Substitutions in a minibinder against ClpS

The target was ClpS, an adaptor that delivers substrates to the bacterial Clp protease. The binder's site on it was one face of a helix, together with a neighboring strand and loop.

Target sequence: MVRTKVCKISSTNPSENPQIEEEVSVLADKEHEIILYNDDVNTFDHVIACLVKICEHSLMQAEQCAYLVHFTGKCAVKSGSIEFLTPRCAALLEEGLSAEIV

Starting minibinder, 69 residues: MSRDERELVGMFLYILRNFVKAIEGILRAHVEDGVPLEETIRRLEKETEFQVSILNQAIEEMREYARSQ

Co-folded model of the target and the binder:
């Protein structure tokens, strides 16, 4: 859960302790990923084009992501805050790809 | 070596080949197109960060394969 030196807050629900909630939110907000999953519907070229356009990857980076998705079944294609990732994940879903934020 | 292990090794080699190509392209832009050195360094740093993520995901796949044996 925590990627910094700040200790975990046991059994804490952030909404139940505003001071602790603010502190946890700042420390934890940096580490989400969009996971792209393999499917048999979308062409390799379509996946690559989406990753270039939506995730702002270079052509070579998008090819590597698509390759990893094909061979392993999934790839974490972008990292960031939930606010940064949400519109990008939605755009991937709108293009017919199988994606989620984790 | 099984077919699955051979495929995992091939995946790693593919990733490494493309990493080399990406770095070469960044350096070539500096040498041939005049991209400033400071910008070249920034591109190298970002590309390396991306490639490490890809390699770590591939290593994790190998670990899962090993655990399934």

Every structure and change in binding described here was predicted by computation, and none was measured.

The ClpS helix presented M60, Q61, E63, Q64, C65, Y67, L68, F71 and T72, flanked by H57 in the loop and C75, A76 and V77 in the strand. The binder laid two helices against this surface. Each round made substitutions in the best design so far, called the parent sequence, and was judged against it.

Round 1 tried F50→L + Q51→F in the binder's second helix, where F50 rested against target H57, Q61 and C65, and Q51 hydrogen-bonded to target Q64. The pair was predicted to diminish binding greatly. The variant could not be placed reliably on ClpS. Losing the aromatic ring, the polar amide or both may have been responsible.

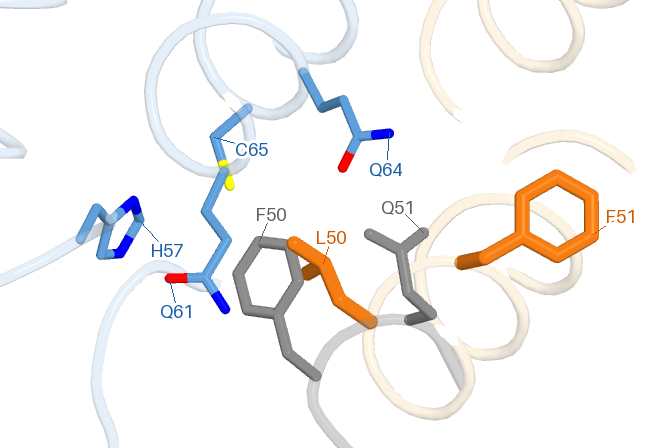
F50→L + Q51→F near target H57, Q61, Q64 and C65, with old side chains in gray, new ones in orange and target residues in blue. Dashes in these pictures mark polar contacts in a single prediction; only those that persist from model to model count as bonds in the text.

Round 2 made E61→L, replacing a second-helix glutamate that lay against target T72. Predicted affinity was lower. Leucine still reached T72, but binder M11 no longer did. A polar side chain may be a better neighbor for the threonine at this edge of the site.

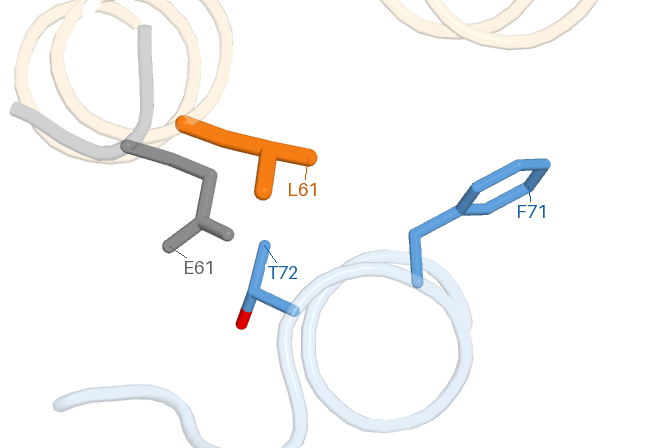
E61→L beside target F71 and T72.

In round 3, F50→N changed only the ring that met target H57, Q61 and C65. The substitution was predicted to be strongly deleterious, and no dependable arrangement of the complex emerged. A small polar amide probably could not replace the broad nonpolar surface of phenylalanine.

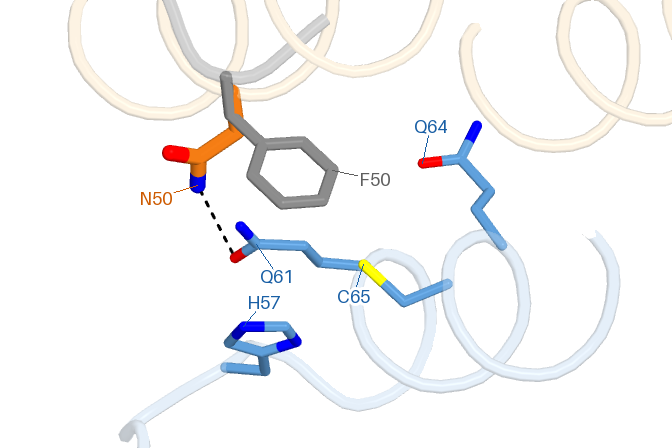
F50→N with target H57, Q61, Q64 and C65.

Round 4 introduced I54→L in the second helix, where isoleucine only grazed target C65, L68 and C75. This was predicted to boost binding greatly, and the variant became the parent sequence. L54 settled against target Q64, as did binder Y14. Leucine has the same atoms as isoleucine but branches one carbon farther from the backbone, a shape that suits helices and may have let the two proteins sit together more snugly.

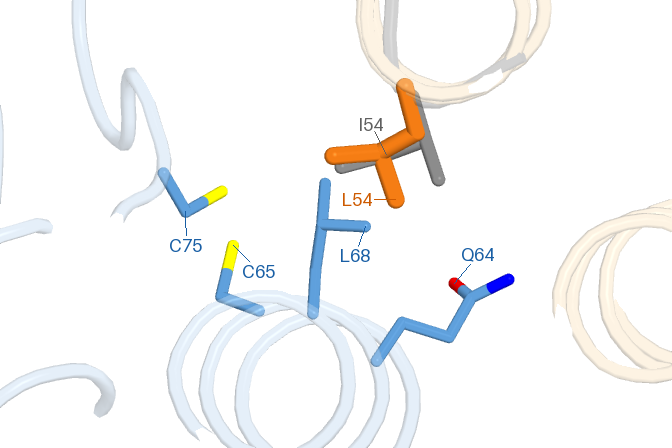
I54→L among target Q64, C65, L68 and C75.

Round 5 moved to the first helix with Y14→A + I15→H. Y14 leaned on target Q64 and Y67, while the backbone of I15 hydrogen-bonded to Q64. Predicted affinity was much lower. A14 made no lasting contact, although H15 formed a hydrogen bond to Q64. Lost tyrosine packing was a plausible cause, but its effect could not be separated from that of the histidine.

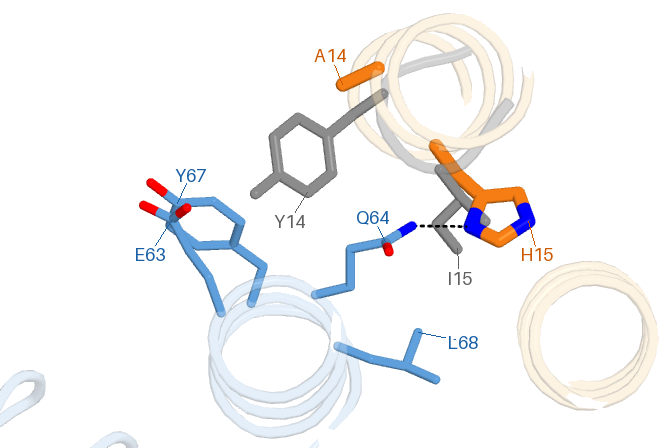
Y14→A + I15→H with target E63, Q64, Y67 and L68.

Round 6 combined A22→P + F50→T. A22, in the first helix, brushed target M60, and F50 covered target H57, Q61 and C65. The combination was predicted to be highly deleterious, and left the binder's placement uncertain. Proline tends to disrupt helices and threonine is much smaller than phenylalanine, so either could have done the damage.

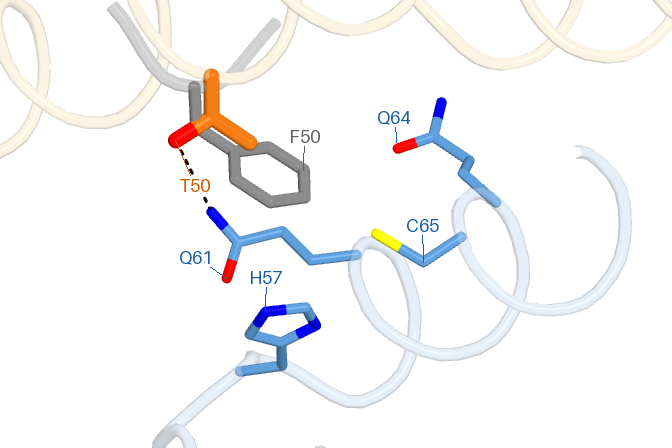
The F50→T substitution with target H57, Q61, Q64 and C65.

Round 7 tested Y14→L alone, at the tyrosine contacting target Q64 and Y67. It was predicted to diminish binding sharply. Leucine kept Y67 but lost Q64, and binder M11 also came away from Y67. Hydrophobic character alone appeared insufficient here: the reach, flat ring or hydroxyl of tyrosine probably mattered.

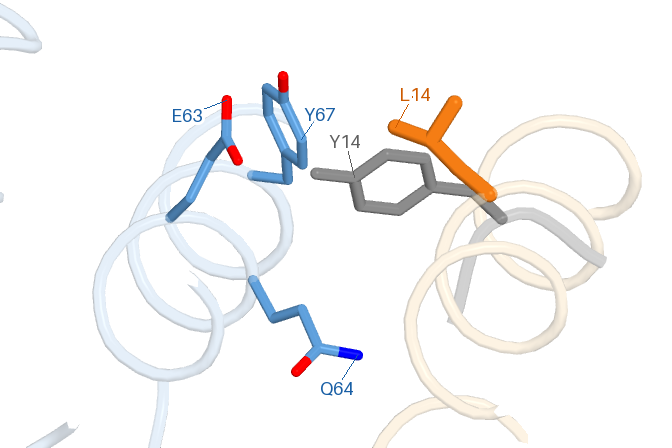
Y14→L beside target E63, Q64 and Y67.

In round 8, K46→E reversed the charge of a second-helix residue that had no stable contact with ClpS. The change was predicted to be neutral and was not kept. Glutamate also stayed clear of the target, suggesting that charge at this position mattered little.

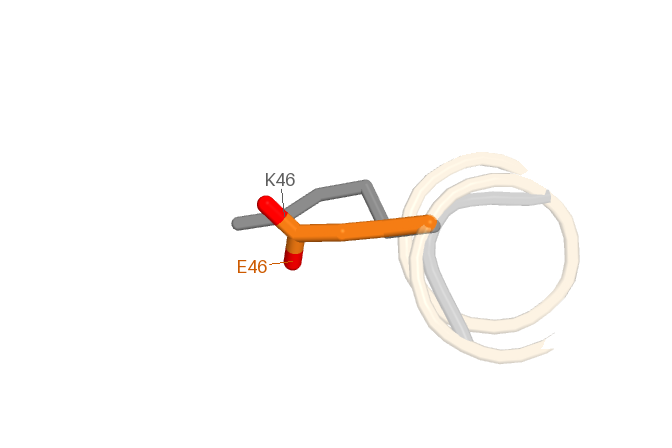
K46→E, with no target residue close enough to draw.

Round 9 made N18→M in the first helix, where asparagine lay against target M60 and Q64. Predicted affinity was essentially unchanged, so N18 stayed. Methionine touched the same residues, while binder Y14 lost its contact with Q64. Any gain from the extra nonpolar surface may have been offset by that loss.

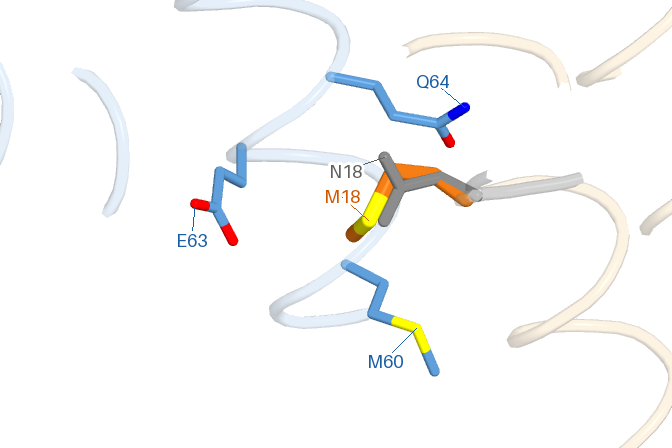
N18→M near target M60, E63 and Q64.

Round 10 tried L54→V at the leucine resting on target Q64. Predicted affinity was far lower, and the complex could not be modelled with confidence. Valine is shorter than leucine and, like isoleucine, branches next to the backbone, so it probably fitted this space poorly.

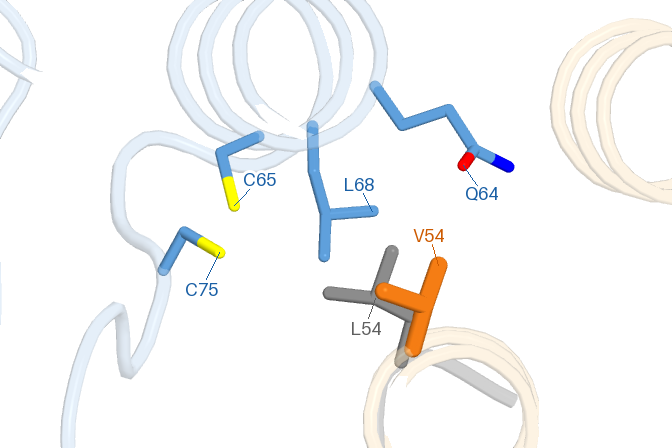
L54→V among target Q64, C65, L68 and C75.

Round 11 paired D4→R + M11→L in the first helix. D4 had no regular partner on ClpS, whereas M11 touched target Y67, L68, F71 and T72 in the current parent sequence. The pair was predicted to be beneficial, and both substitutions were carried forward. R4 hydrogen-bonded to the backbone of F71, L11 retained Y67, L68 and F71, and binder Y14 gained a hydrogen bond to target E63. Arginine's long reach and leucine's less flexible side chain could each have helped, but neither was tested alone.

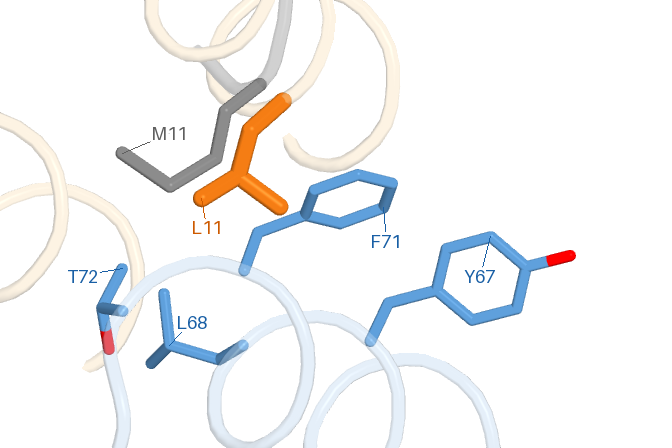
The M11→L substitution with target Y67, L68, F71 and T72.

Round 12 introduced R17→S at a first-helix position with no persistent target contact. Predicted affinity was higher, and S17 joined the parent sequence. Serine did not engage ClpS either, so the contacts did not explain the gain.

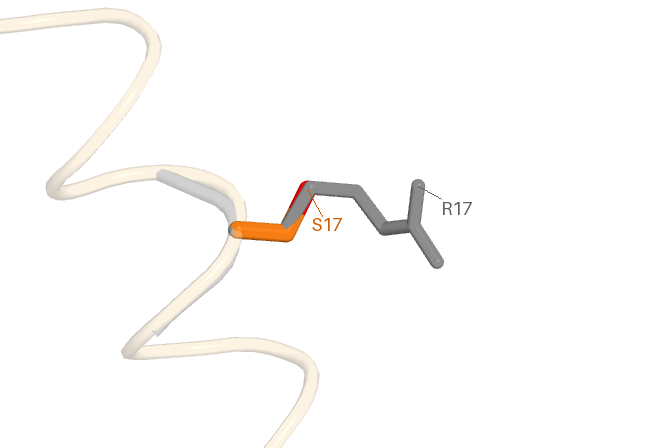
R17→S, with no target residue close enough to draw.

In round 13, A58→F enlarged a second-helix residue that lightly touched target L68. This was predicted to be strongly deleterious, even though the new ring pressed against target L68 and T72. The added bulk may have crowded a place where the helices needed to approach closely.

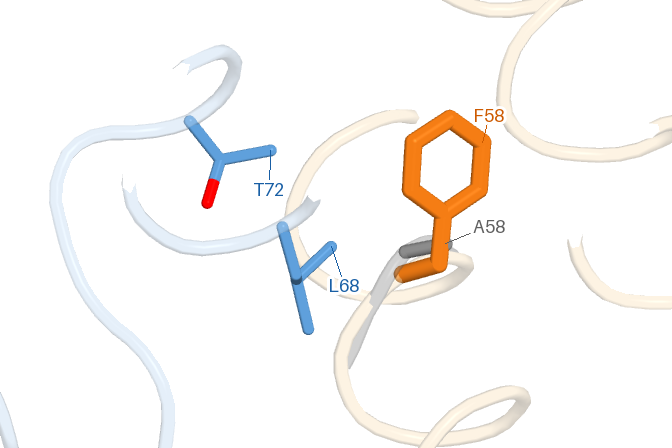
A58→F beside target L68 and T72.

Round 14 made L54→I, restoring the starting residue where leucine now contacted both Q64 and L68 of the target. The reversal was predicted to diminish binding greatly. Isoleucine again only skimmed target C65, L68 and C75, supporting the idea that side-chain shape mattered even at equal size.

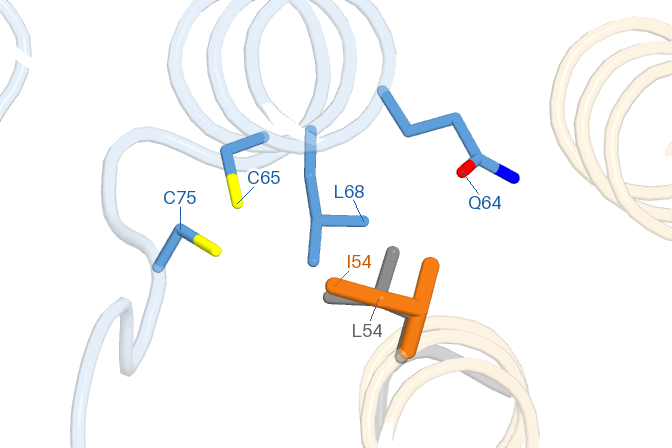
L54→I among target Q64, C65, L68 and C75.

Round 15 tested L54→H at the same leucine, seated against target Q64 and L68. Predicted affinity was lower. Histidine hydrogen-bonded to target Q64 and the A76 backbone, and lay against C65, L68 and C75. Nearby, binder I15 traded its backbone hydrogen bond to Q64 for packing, and N18 traded packing for a hydrogen bond. Binder Q57 gained a hydrogen bond to target T72, while L11 lost target F71. Histidine seemed able to fill the space, but burying a polar ring and shifting its neighbors may have cost more than the new bonds returned.

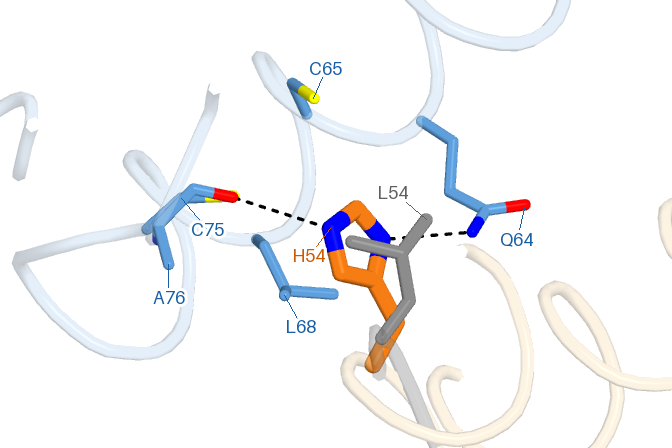
L54→H with target Q64, C65, L68, C75 and A76.

Round 16 tried L54→A, exchanging the side chain that met target Q64 and L68 for a methyl group. The result was a much lower predicted affinity. Alanine scarcely reached either residue, and binder I15 and N18 rearranged around Q64 as in the previous round. Because alanine favors helices, the loss pointed to unfilled space more than to an unstable helix.

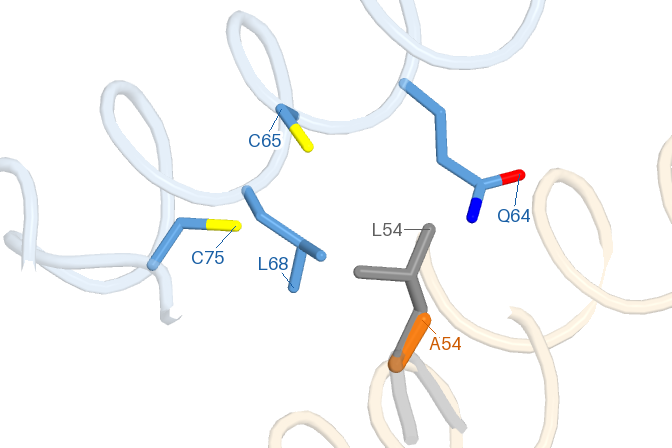
L54→A among target Q64, C65, L68 and C75.

In round 17, F19→Y added a hydroxyl to a first-helix ring in marginal contact with target Q64. It was predicted to be neutral, and the parent sequence kept F19. Tyrosine was just as peripheral, and its hydroxyl apparently found no partner on ClpS.

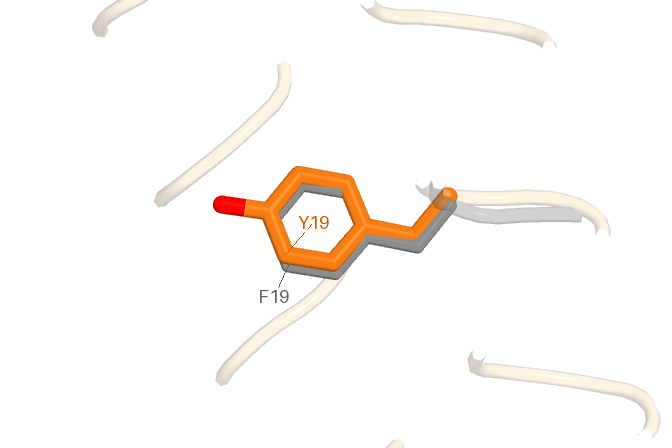
F19→Y, with no target residue close enough to draw.

Round 18 combined L11→S + F19→H. L11 nestled against target Y67, L68 and F71, while F19 grazed target Q64. Together the substitutions were predicted to diminish binding severely. S11 retained only Y67, H19 remained marginal, and binder I15 lost its backbone hydrogen bond to Q64. A new salt bridge between binder E61 and target K74 did not compensate. Uncovering the hydrophobic patch was a likely cause, though H19 may have contributed.

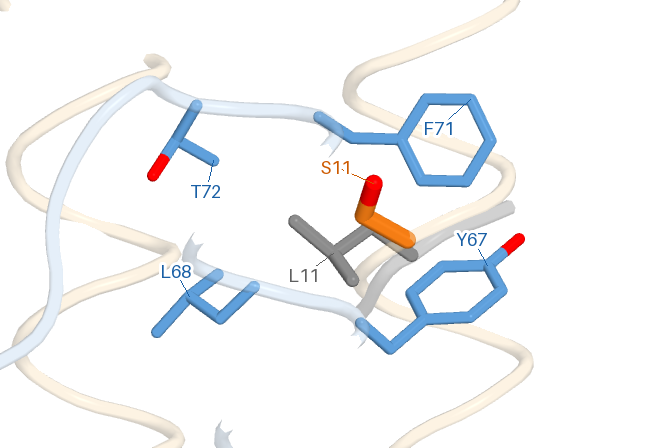
The L11→S substitution with target Y67, L68, F71 and T72.

Round 19 made R4→F + E7→K in the first helix, where R4 hydrogen-bonded to the backbone of target F71 and E7 brushed the same residue. The pair was predicted to be deleterious. K7 lay against F71, but F4 found no lasting contact. Binder I15 also lost its backbone bond to target Q64, and N18 parted from target M60. Phenylalanine's side chain cannot replace arginine's hydrogen bond, which may explain part of the decline, although the lysine's share was unknown.

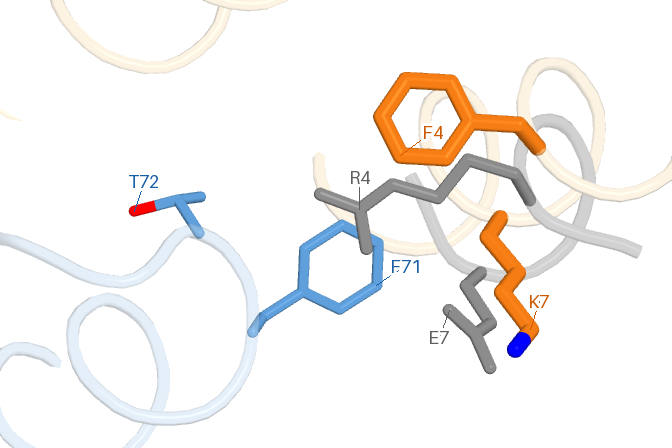
R4→F + E7→K beside target F71 and T72.

The best design overall was the parent sequence established in round 12, carrying D4→R + M11→L + R17→S + I54→L. Its predicted affinity was much higher than that of the starting design, and its interface was modelled with confidence.

Final sequence: MSRRERELVGLFLYILSNFVKAIEGILRAHVEDGVPLEETIRRLEKETEFQVSLLNQAIEEMREYARSQ

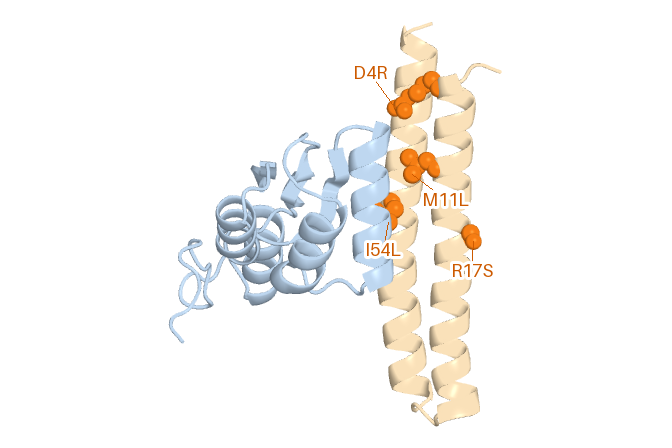
The whole final complex, with ClpS in pale blue, the binder in pale orange and side chains that differ from the start as orange spheres.

Taken together, the predictions favored a binder whose two helices fitted closely around target Q64 and L68. The clearest preferences were for leucine at binder position 54, phenylalanine at 50 against target H57, Q61 and C65, and tyrosine at 14 spanning target E63, Q64 and Y67. They also favored leucine at 11 on the target's Y67, L68 and F71 patch and arginine at 4 reaching the F71 backbone, though that evidence came only from paired substitutions. Binder E47, Q51 and Q57 supplied hydrogen bonds to target Q61, Q64 and the A76 backbone, respectively, but their individual worth was untested. Serine was preferred to arginine at 17 for no evident structural reason, while the single substitutions at 18, 19 and 46 made little difference.

The changes to avoid in the binder, by these predictions, were a smaller, polar or beta-branched residue at 54, loss of the aromatic ring at 14 or 50, a bulky ring in place of alanine at 58, and leucine in place of glutamate at 61. On this surface, side chains of the fitting shape were favored over those that merely added contacts.